Substitutions in a minibinder against RecX

The starting design was a 66-residue minibinder that laid its strands and loops across a mostly helical patch of regulatory protein RecX from Bacteroidota. All structures and binding effects were computed, not measured.

Target sequence: MKELDKQLSKIRRWCAMQERCLVEVKIHANSLGFSDKNTDKIIRQLVEEGFINEERYAKLYAGGKFRNKKWGRSRIIGELKARQISDAAIKAGLSEIDEEDYRNVIVGMVEHKIAVTDRSNMMLFKHRLAKPAIAKGYEPELVAEIIDELMKRKEI

Starting design: MFKKIIKKKIKKLLKKAIEKGRDIFGKLPNGFIALVNKKGELAISLDDDDDDVYLFDEEDALNLVR

Here is the predicted structure of the unmutated complex.
């Protein structure tokens, strides 16, 4: 049996154990001693065989980070871009996040801050309401909209 | 005290707040979070450690971004 076929079988197993992006596969193939040319061939074959799927990776990443870490879309996008995921796959990944669930996380964060934050200075108050959500990667315009809605409803 | 790119972003937020007549939030490239209002006032966090928010009236905000 040729050493290349044996090494390729190991990479297939490694991809099957966990969703991998192209950057991960490139690094792993290099660590196994593949040339850049052979690594490119292996990646094309793994993509053709369905072991690597950029859209599937992005969907699992985005959905998981939102549910488990409560990350906003801006942070998820930044991390996926760092992994060289295409804009099309990122957009598909973000579609896994239910918009109502997304808004409800922001509402919960802001409602908590309203309950515990001094209101004597309006600029300070609003900044303190928004900061936790914006820091987690929630879009500033959406956070502002939700703050305005909650303050109006609570007659602040 | 801010680098040119940060000043430029704050200027854009100030302009947008005046144009839209409402409060505008923005995340700055250095990770700090800004709030500007239609009066040209600015609140920024200069520190990842929570509750240190700095306030600038309209005149001070303009001086900051010059």
């Amino acid at each position: 049996m040729k050493e290349l076929d044996k090494q390729l079988s190991k990479i297939r197993r490694w991809c099957a154990m966990q969703e991998r992006c192209l950057v991960e596969v490139k690094i792993h193939a290099n660590s196994l001693g593949f040339s850049d040319k052979n690594t490119d061939k292996i990646i094309r074959q793994l993509v053709e065989e369905g072991f690597i799927n950029e859209e599937r990776y992005a969907k699992l990443y985005a959905g998981g980070k939102f549910r488990n870490k409560k990350w906003g879309r801006s942070r998820i996008i930044g991390e996926l871009k760092a992994r060289q995921i295409s804009d099309a796959a990122i957009k598909a990944g973000l579609s896994e996040i239910d918009e109502e669930d997304y808004r409800n996380v922001i509402v919960g964060m802001v409602e908590h801050k309203i309950a515990v934050t001094d209101r004597s200075n309006m600029m300070l108050f609003k900044h303190r309401l928004a900061k936790p959500a914006i820091a987690k990667g929630y879009e500033p315009e959406l956070v502002a909209e939700i703050i305005d809605e909650l303050m109006k409803r609570k007659e602040i | 005290m801010f680098k040119k790119i940060i000043k430029k972003k704050i200027k854009k937020l100030l302009k947008k707040a005046i144009e839209k007549g409402r409060d505008i939030f923005g995340k700055l490239p250095n990770g700090f979070i800004a709030l500007v209002n239609k009066k040209g006032e600015l609140a920024i966090s200069l520190d990842d450690d929570d509750d240190d928010v700095y306030l600038f009236d309209e005149e001070d905000a303009l001086n900051l971004v010059r």

Below, residues numbered above 100 belong to RecX, and all others to the binder. The binder's F25 nestled among K126, A130, I134, A144 and I147. I33 lay against H127, K131, I134 and A135, while L35 covered M123, K126 and H127. Around these hydrophobic contacts, D23 formed a salt bridge with K126, K16 paired with E141, and an aspartate-rich binder loop made backbone hydrogen bonds to R128 and K131. Each design was compared with the parent sequence, meaning the best so far, and its substitutions were kept only if it did better.

The first design carried G26I/L35D. G26 had only grazed P140, whereas L35 had rested on M123, K126 and H127. Predicted binding was greatly reduced. D35 hydrogen-bonded to H127, but the leucine's packing was gone and I33 lost its hold on H127. Placing a charge on a nonpolar contact was probably costly, although I26 may have contributed.

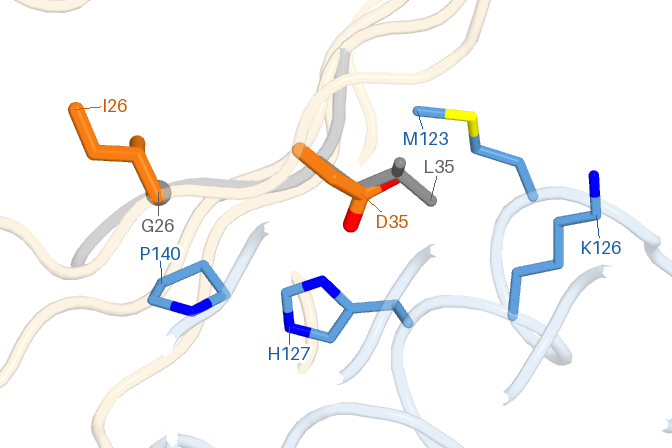
G26I/L35D near target M123, K126, H127 and P140, with old side chains gray, new ones orange and target residues blue. In every panel, a dashed line is a polar contact in that particular model; the discussion ignores those that don't recur across predictions.

In the second strand, A34I/N37H replaced an alanine that skimmed H127 and an asparagine that leaned on M123. This design underperformed in silico. Both new residues kept those contacts, and D51 gained a salt bridge with K113, so the contacts did not explain the decline.

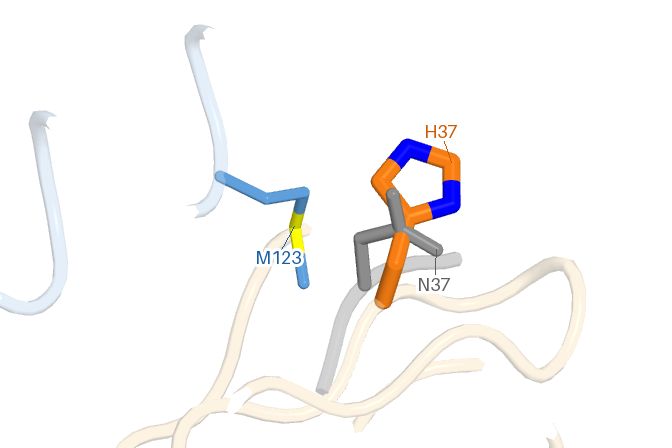
N37H beside target M123.

F25M/L42R changed the first-strand phenylalanine seated among K126, A130, I134, A144 and I147, along with a leucine at the fringe of M123. The pair was expected to hurt badly. The binder could not be placed reliably, leaving no new contacts to examine. Flexible methionine may have been a poor replacement for the flat ring, but the arginine could also have been responsible.

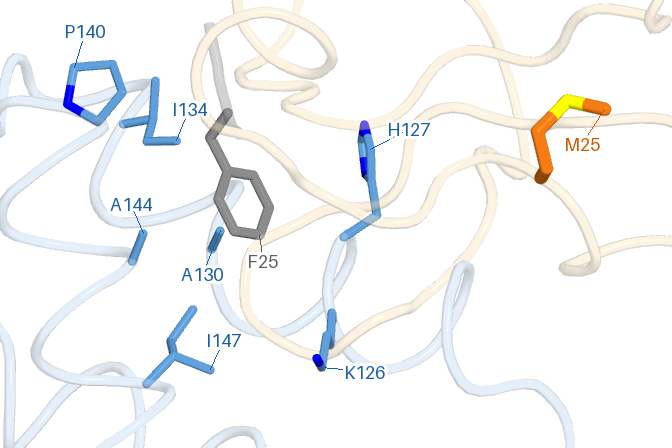
F25M overlaid on the parent pose, among target K126, A130, I134, A144 and I147.

E41R/D49N removed acidic side chains that had lightly brushed M123 and K131, respectively. Predicted binding fell sharply. R41 settled against M123, but N49 had no lasting contact and K27 slipped off I134. A more positive binder may have been less suited to a site rich in lysine and arginine.

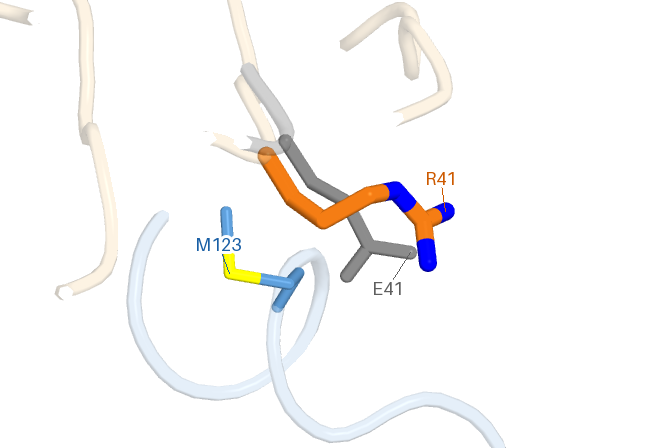
E41R next to target M123.

In the third strand, A43E/I44A altered an alanine pressed against H127 and an isoleucine that scarcely reached it. The design underperformed severely in silico, and no dependable binding arrangement emerged. Glutamate may have crowded the space beside H127, or trimming I44 may have weakened the binder's own fold.

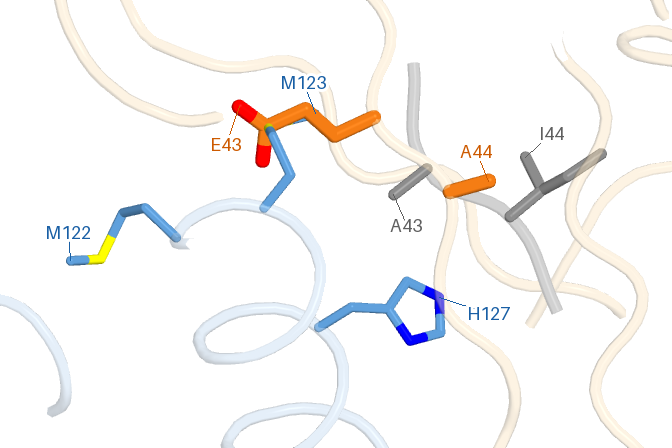
A43E/I44A overlaid on the parent pose, with target M122, M123 and H127.

I33E/A43L also changed that alanine on H127, together with the isoleucine that spanned H127, K131, I134 and A135 and made a backbone hydrogen bond to H127. Predicted binding was much reduced, and the binder's position was uncertain. Glutamate was probably a poor match for nonpolar I134 and A135, though the added bulk at position 43 was not tested alone.

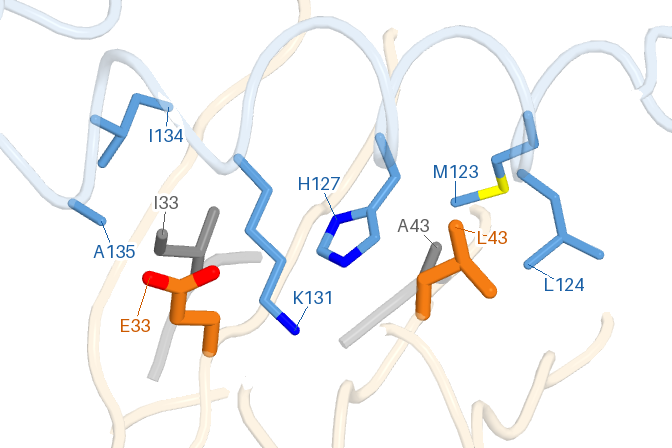
I33E/A43L with target M123, L124, H127, K131, I134 and A135.

D23I/F25I put isoleucines in place of the aspartate paired with K126 and the ring that reached from K126 and A130 to I147. These substitutions were expected to hurt considerably. I23 lay against K126, A144 and D148, while I25 met I134, P140 and A144. The new nonpolar contacts apparently could not make up for losing both the salt bridge and the ring's broad fit.

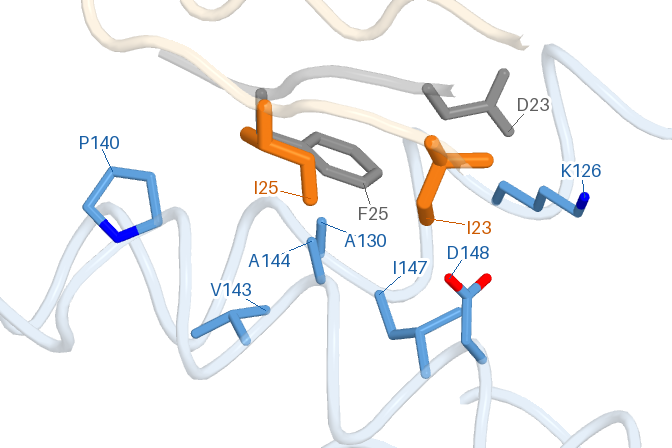
D23I/F25I among target K126, A130, P140, A144, I147 and D148.

G26A/D47A replaced the first-strand glycine near P140 and a loop aspartate that had a backbone hydrogen bond to K131. Predicted binding improved, and this became the parent sequence. A47 rested on A135 and L46 picked up a backbone bond to K131, although the K16 salt bridge with E141 disappeared. A26 still only grazed P140. The small nonpolar contact at A135 or a less flexible strand could have helped, but neither substitution was isolated.

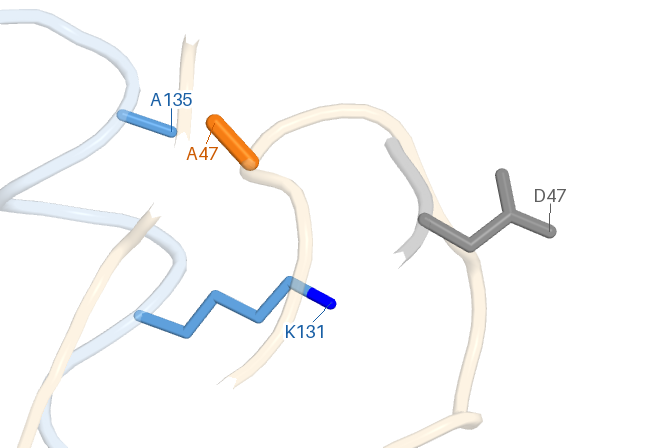
D47A near target K131 and A135, with the earlier binder laid onto the new pose.

On that background, F25K/A47P exchanged the ring lying among A130, I134 and their neighbors, and the new alanine on A135. In silico, the design underperformed by a wide margin. It gave no trustworthy pose. Lysine would have brought a charge into a largely hydrophobic hollow, and proline may have distorted the loop.

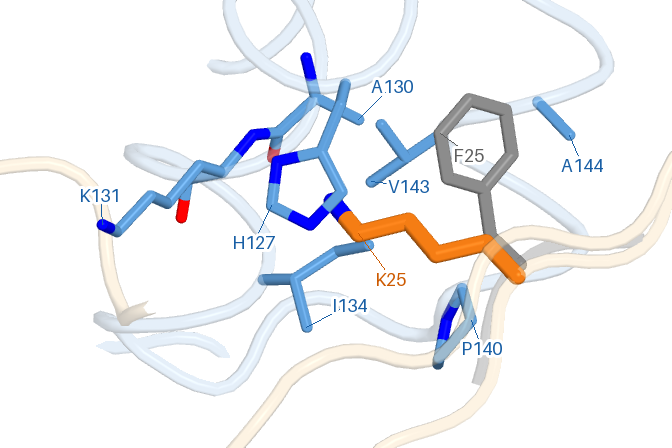
F25K overlaid on the parent pose, near target A130, I134, P140, V143 and A144.

A26V/L55R changed the alanine near P140 and a fourth-strand leucine that lay on L124 in the parent sequence. Predicted binding dropped steeply. V26 and R55 kept the same partners, while L35 lost contact with K126. That modest shift explained little, though a charged side chain may have suited L124 less well than leucine did.

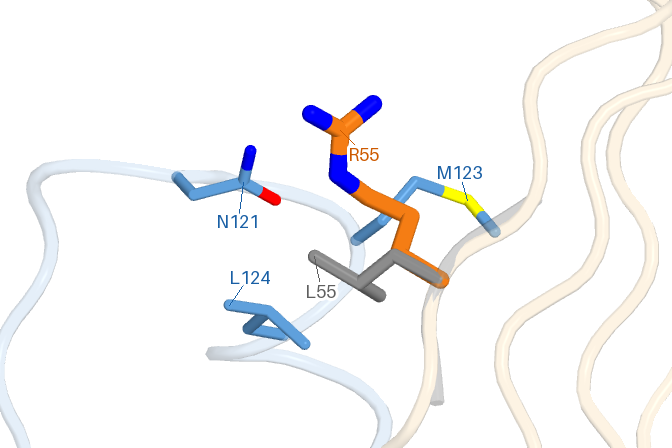
L55R beside target N121, M123 and L124.

Next came A34G/D49Y. A34 had been at the edge of H127, and D49 had formed a backbone hydrogen bond to K131 in the parent sequence. The combination was expected to hurt greatly, and the complex could not be modelled with confidence. Glycine may have loosened the strand carrying I33 and L35, while tyrosine removed a negative charge near K131.

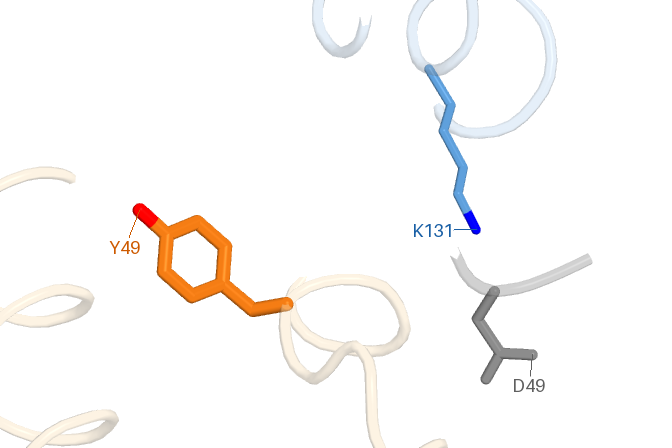
D49Y overlaid on the parent pose, beside target K131.

L42V/D50E made conservative changes to residues with only glancing contacts, to M123 and K131 respectively. Predicted binding was strongly reduced. V42 remained marginal and E50 found no stable partner, while E41 and A43 gained contact with M123, and F25 with H127. These contacts did not account for so large a loss.

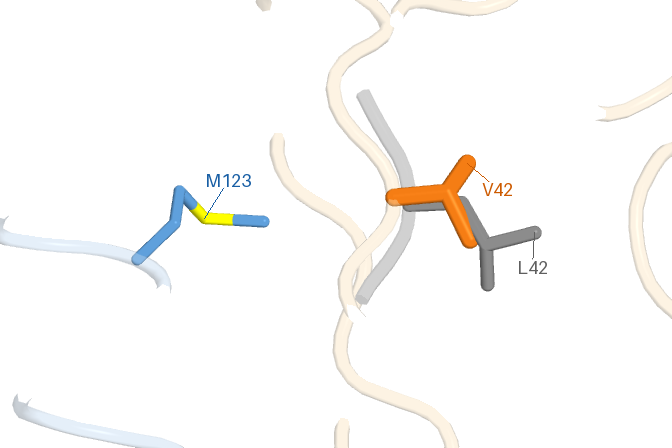
L42V near target M123.

F25W/A43L enlarged both the ring in the hollow around A130 and I147 and the alanine on H127. The result underperformed heavily in silico. W25 gained H127 but lost I147, and L43 spread onto M123 and L124. Elsewhere, K27 left I134, L35 left K126, and I33 lost its backbone bond to H127. The larger side chains probably shifted the binder off its seat, despite making new contacts of their own.

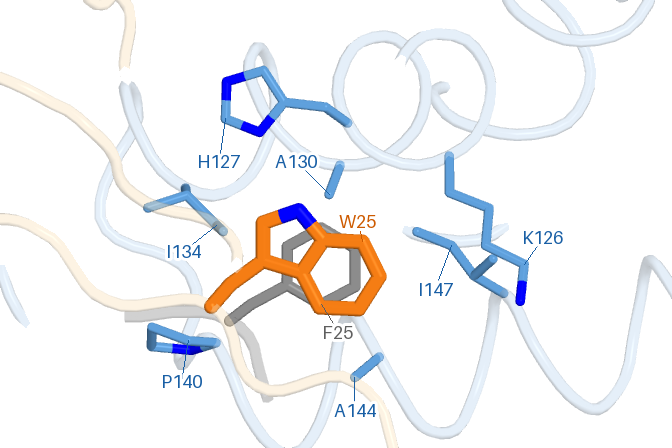
F25W among target K126, H127, A130, I134, A144 and I147.

D52N/Y54K altered a loop residue and a fourth-strand residue, neither of which had touched RecX consistently. The design outperformed the parent sequence in silico and took its place, retaining G26A/D47A. N52 and K54 likewise had no regular target partner, while A43 gained M123 and I33 stopped packing against H127. The contacts offered no clear reason, so the benefit may have been indirect, through the shape of the loop or sheet.

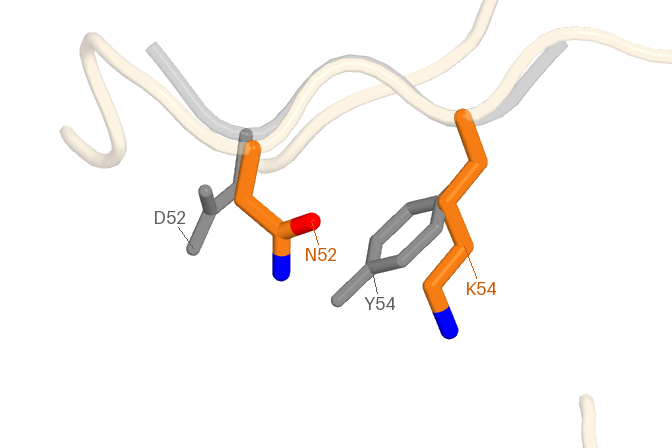
D52N/Y54K, with no target residue close enough to be drawn.

S45Q/D49W replaced a serine that now only skimmed H127 and K131, and the aspartate with a backbone bond to K131. Predicted binding was far weaker. Q45 lay against K131, but W49 did not keep the bond, I33 lost A135, and L35 lost H127. Extra bulk around K131 may have disturbed the neighboring hydrophobic contacts.

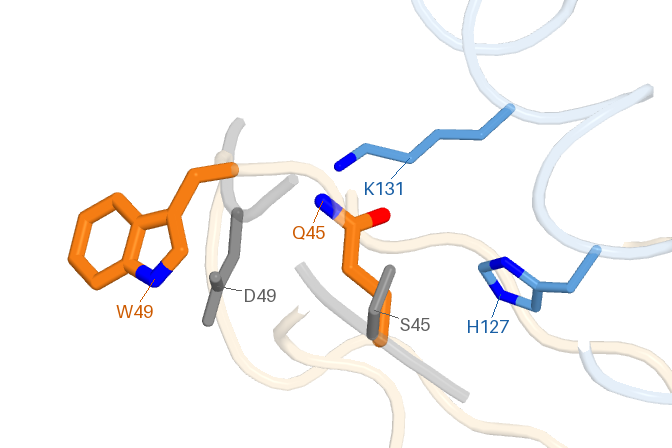
S45Q/D49W beside target H127 and K131.

D50N/L55Y changed an aspartate that formed a salt bridge with K131 in the parent sequence, and the leucine on L124. Predicted binding was essentially unchanged, so the pair was not kept. N50 merely brushed K131, whereas Y55 covered M123 as well as L124. Broader packing may have offset the lost salt bridge, or both changes may have mattered little.

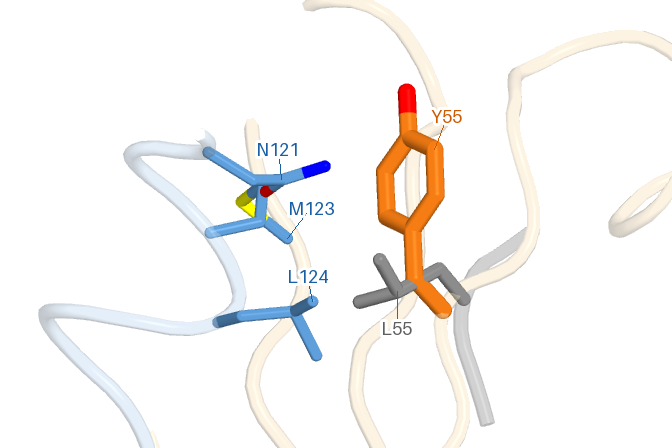
L55Y with target N121, M123 and L124.

F25T/A47D shortened the side chain lodged among K126, A130, I134, A144 and I147, and restored aspartate where alanine now just reached K131 and A135. The design was expected to hurt binding substantially. D47 regained its backbone bond to K131, but T25 made only faint contacts around the hollow. Threonine was probably too small and polar to fill the space the ring had left.

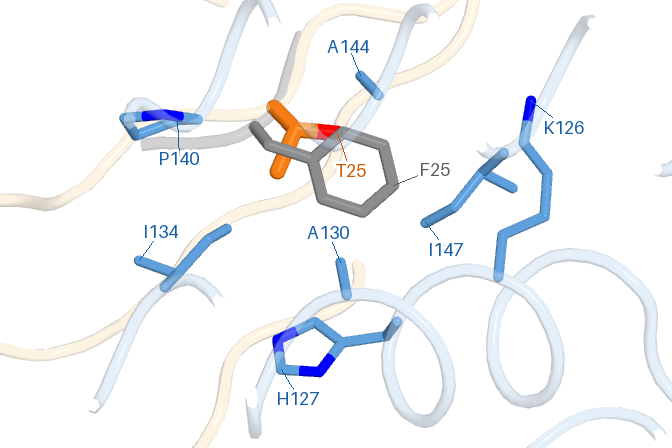
F25T among target K126, A130, I134, P140, A144 and I147.

The best design overall carried G26A/D47A/D52N/Y54K. It outperformed the starting design in silico, and its interface was predicted with confidence.

Final design: MFKKIIKKKIKKLLKKAIEKGRDIFAKLPNGFIALVNKKGELAISLADDDDNVKLFDEEDALNLVR

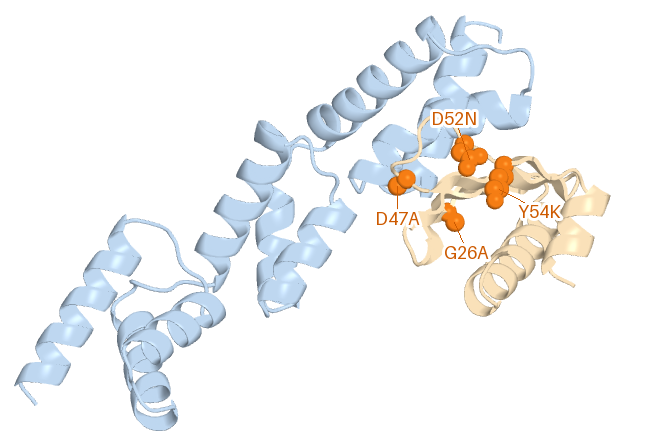
The whole final complex, with RecX pale blue, the binder pale orange and side chains that differ from the start as orange spheres.

For this face of RecX, the predictions favored a closely fitted hydrophobic center. That meant phenylalanine at binder position 25 against A130, I134, A144 and I147, isoleucine at 33 over K131, I134 and A135, and leucine at 35 across M123, K126 and H127. A small alanine at 43 sat by M123 and H127, and V53 and L55 covered L124, with tyrosine tolerated at 55 alongside D50N. At the rim, the favored design paired D23 with K126 and D50 with K131, and held K131 through backbone hydrogen bonds from L46 and D49.

The predicted gains came from changes at or beyond the edge of the interface that left the central side chains in place. The predictions disfavored designs that replaced F25, whether with a smaller, larger or charged residue, as well as those with acids at 33, 35 or 43, added bulk at 43 or 49, or arginine near M123 and L124. Because substitutions always came in pairs, these preferences were inferred from patterns, and keeping F25 was the best supported of them.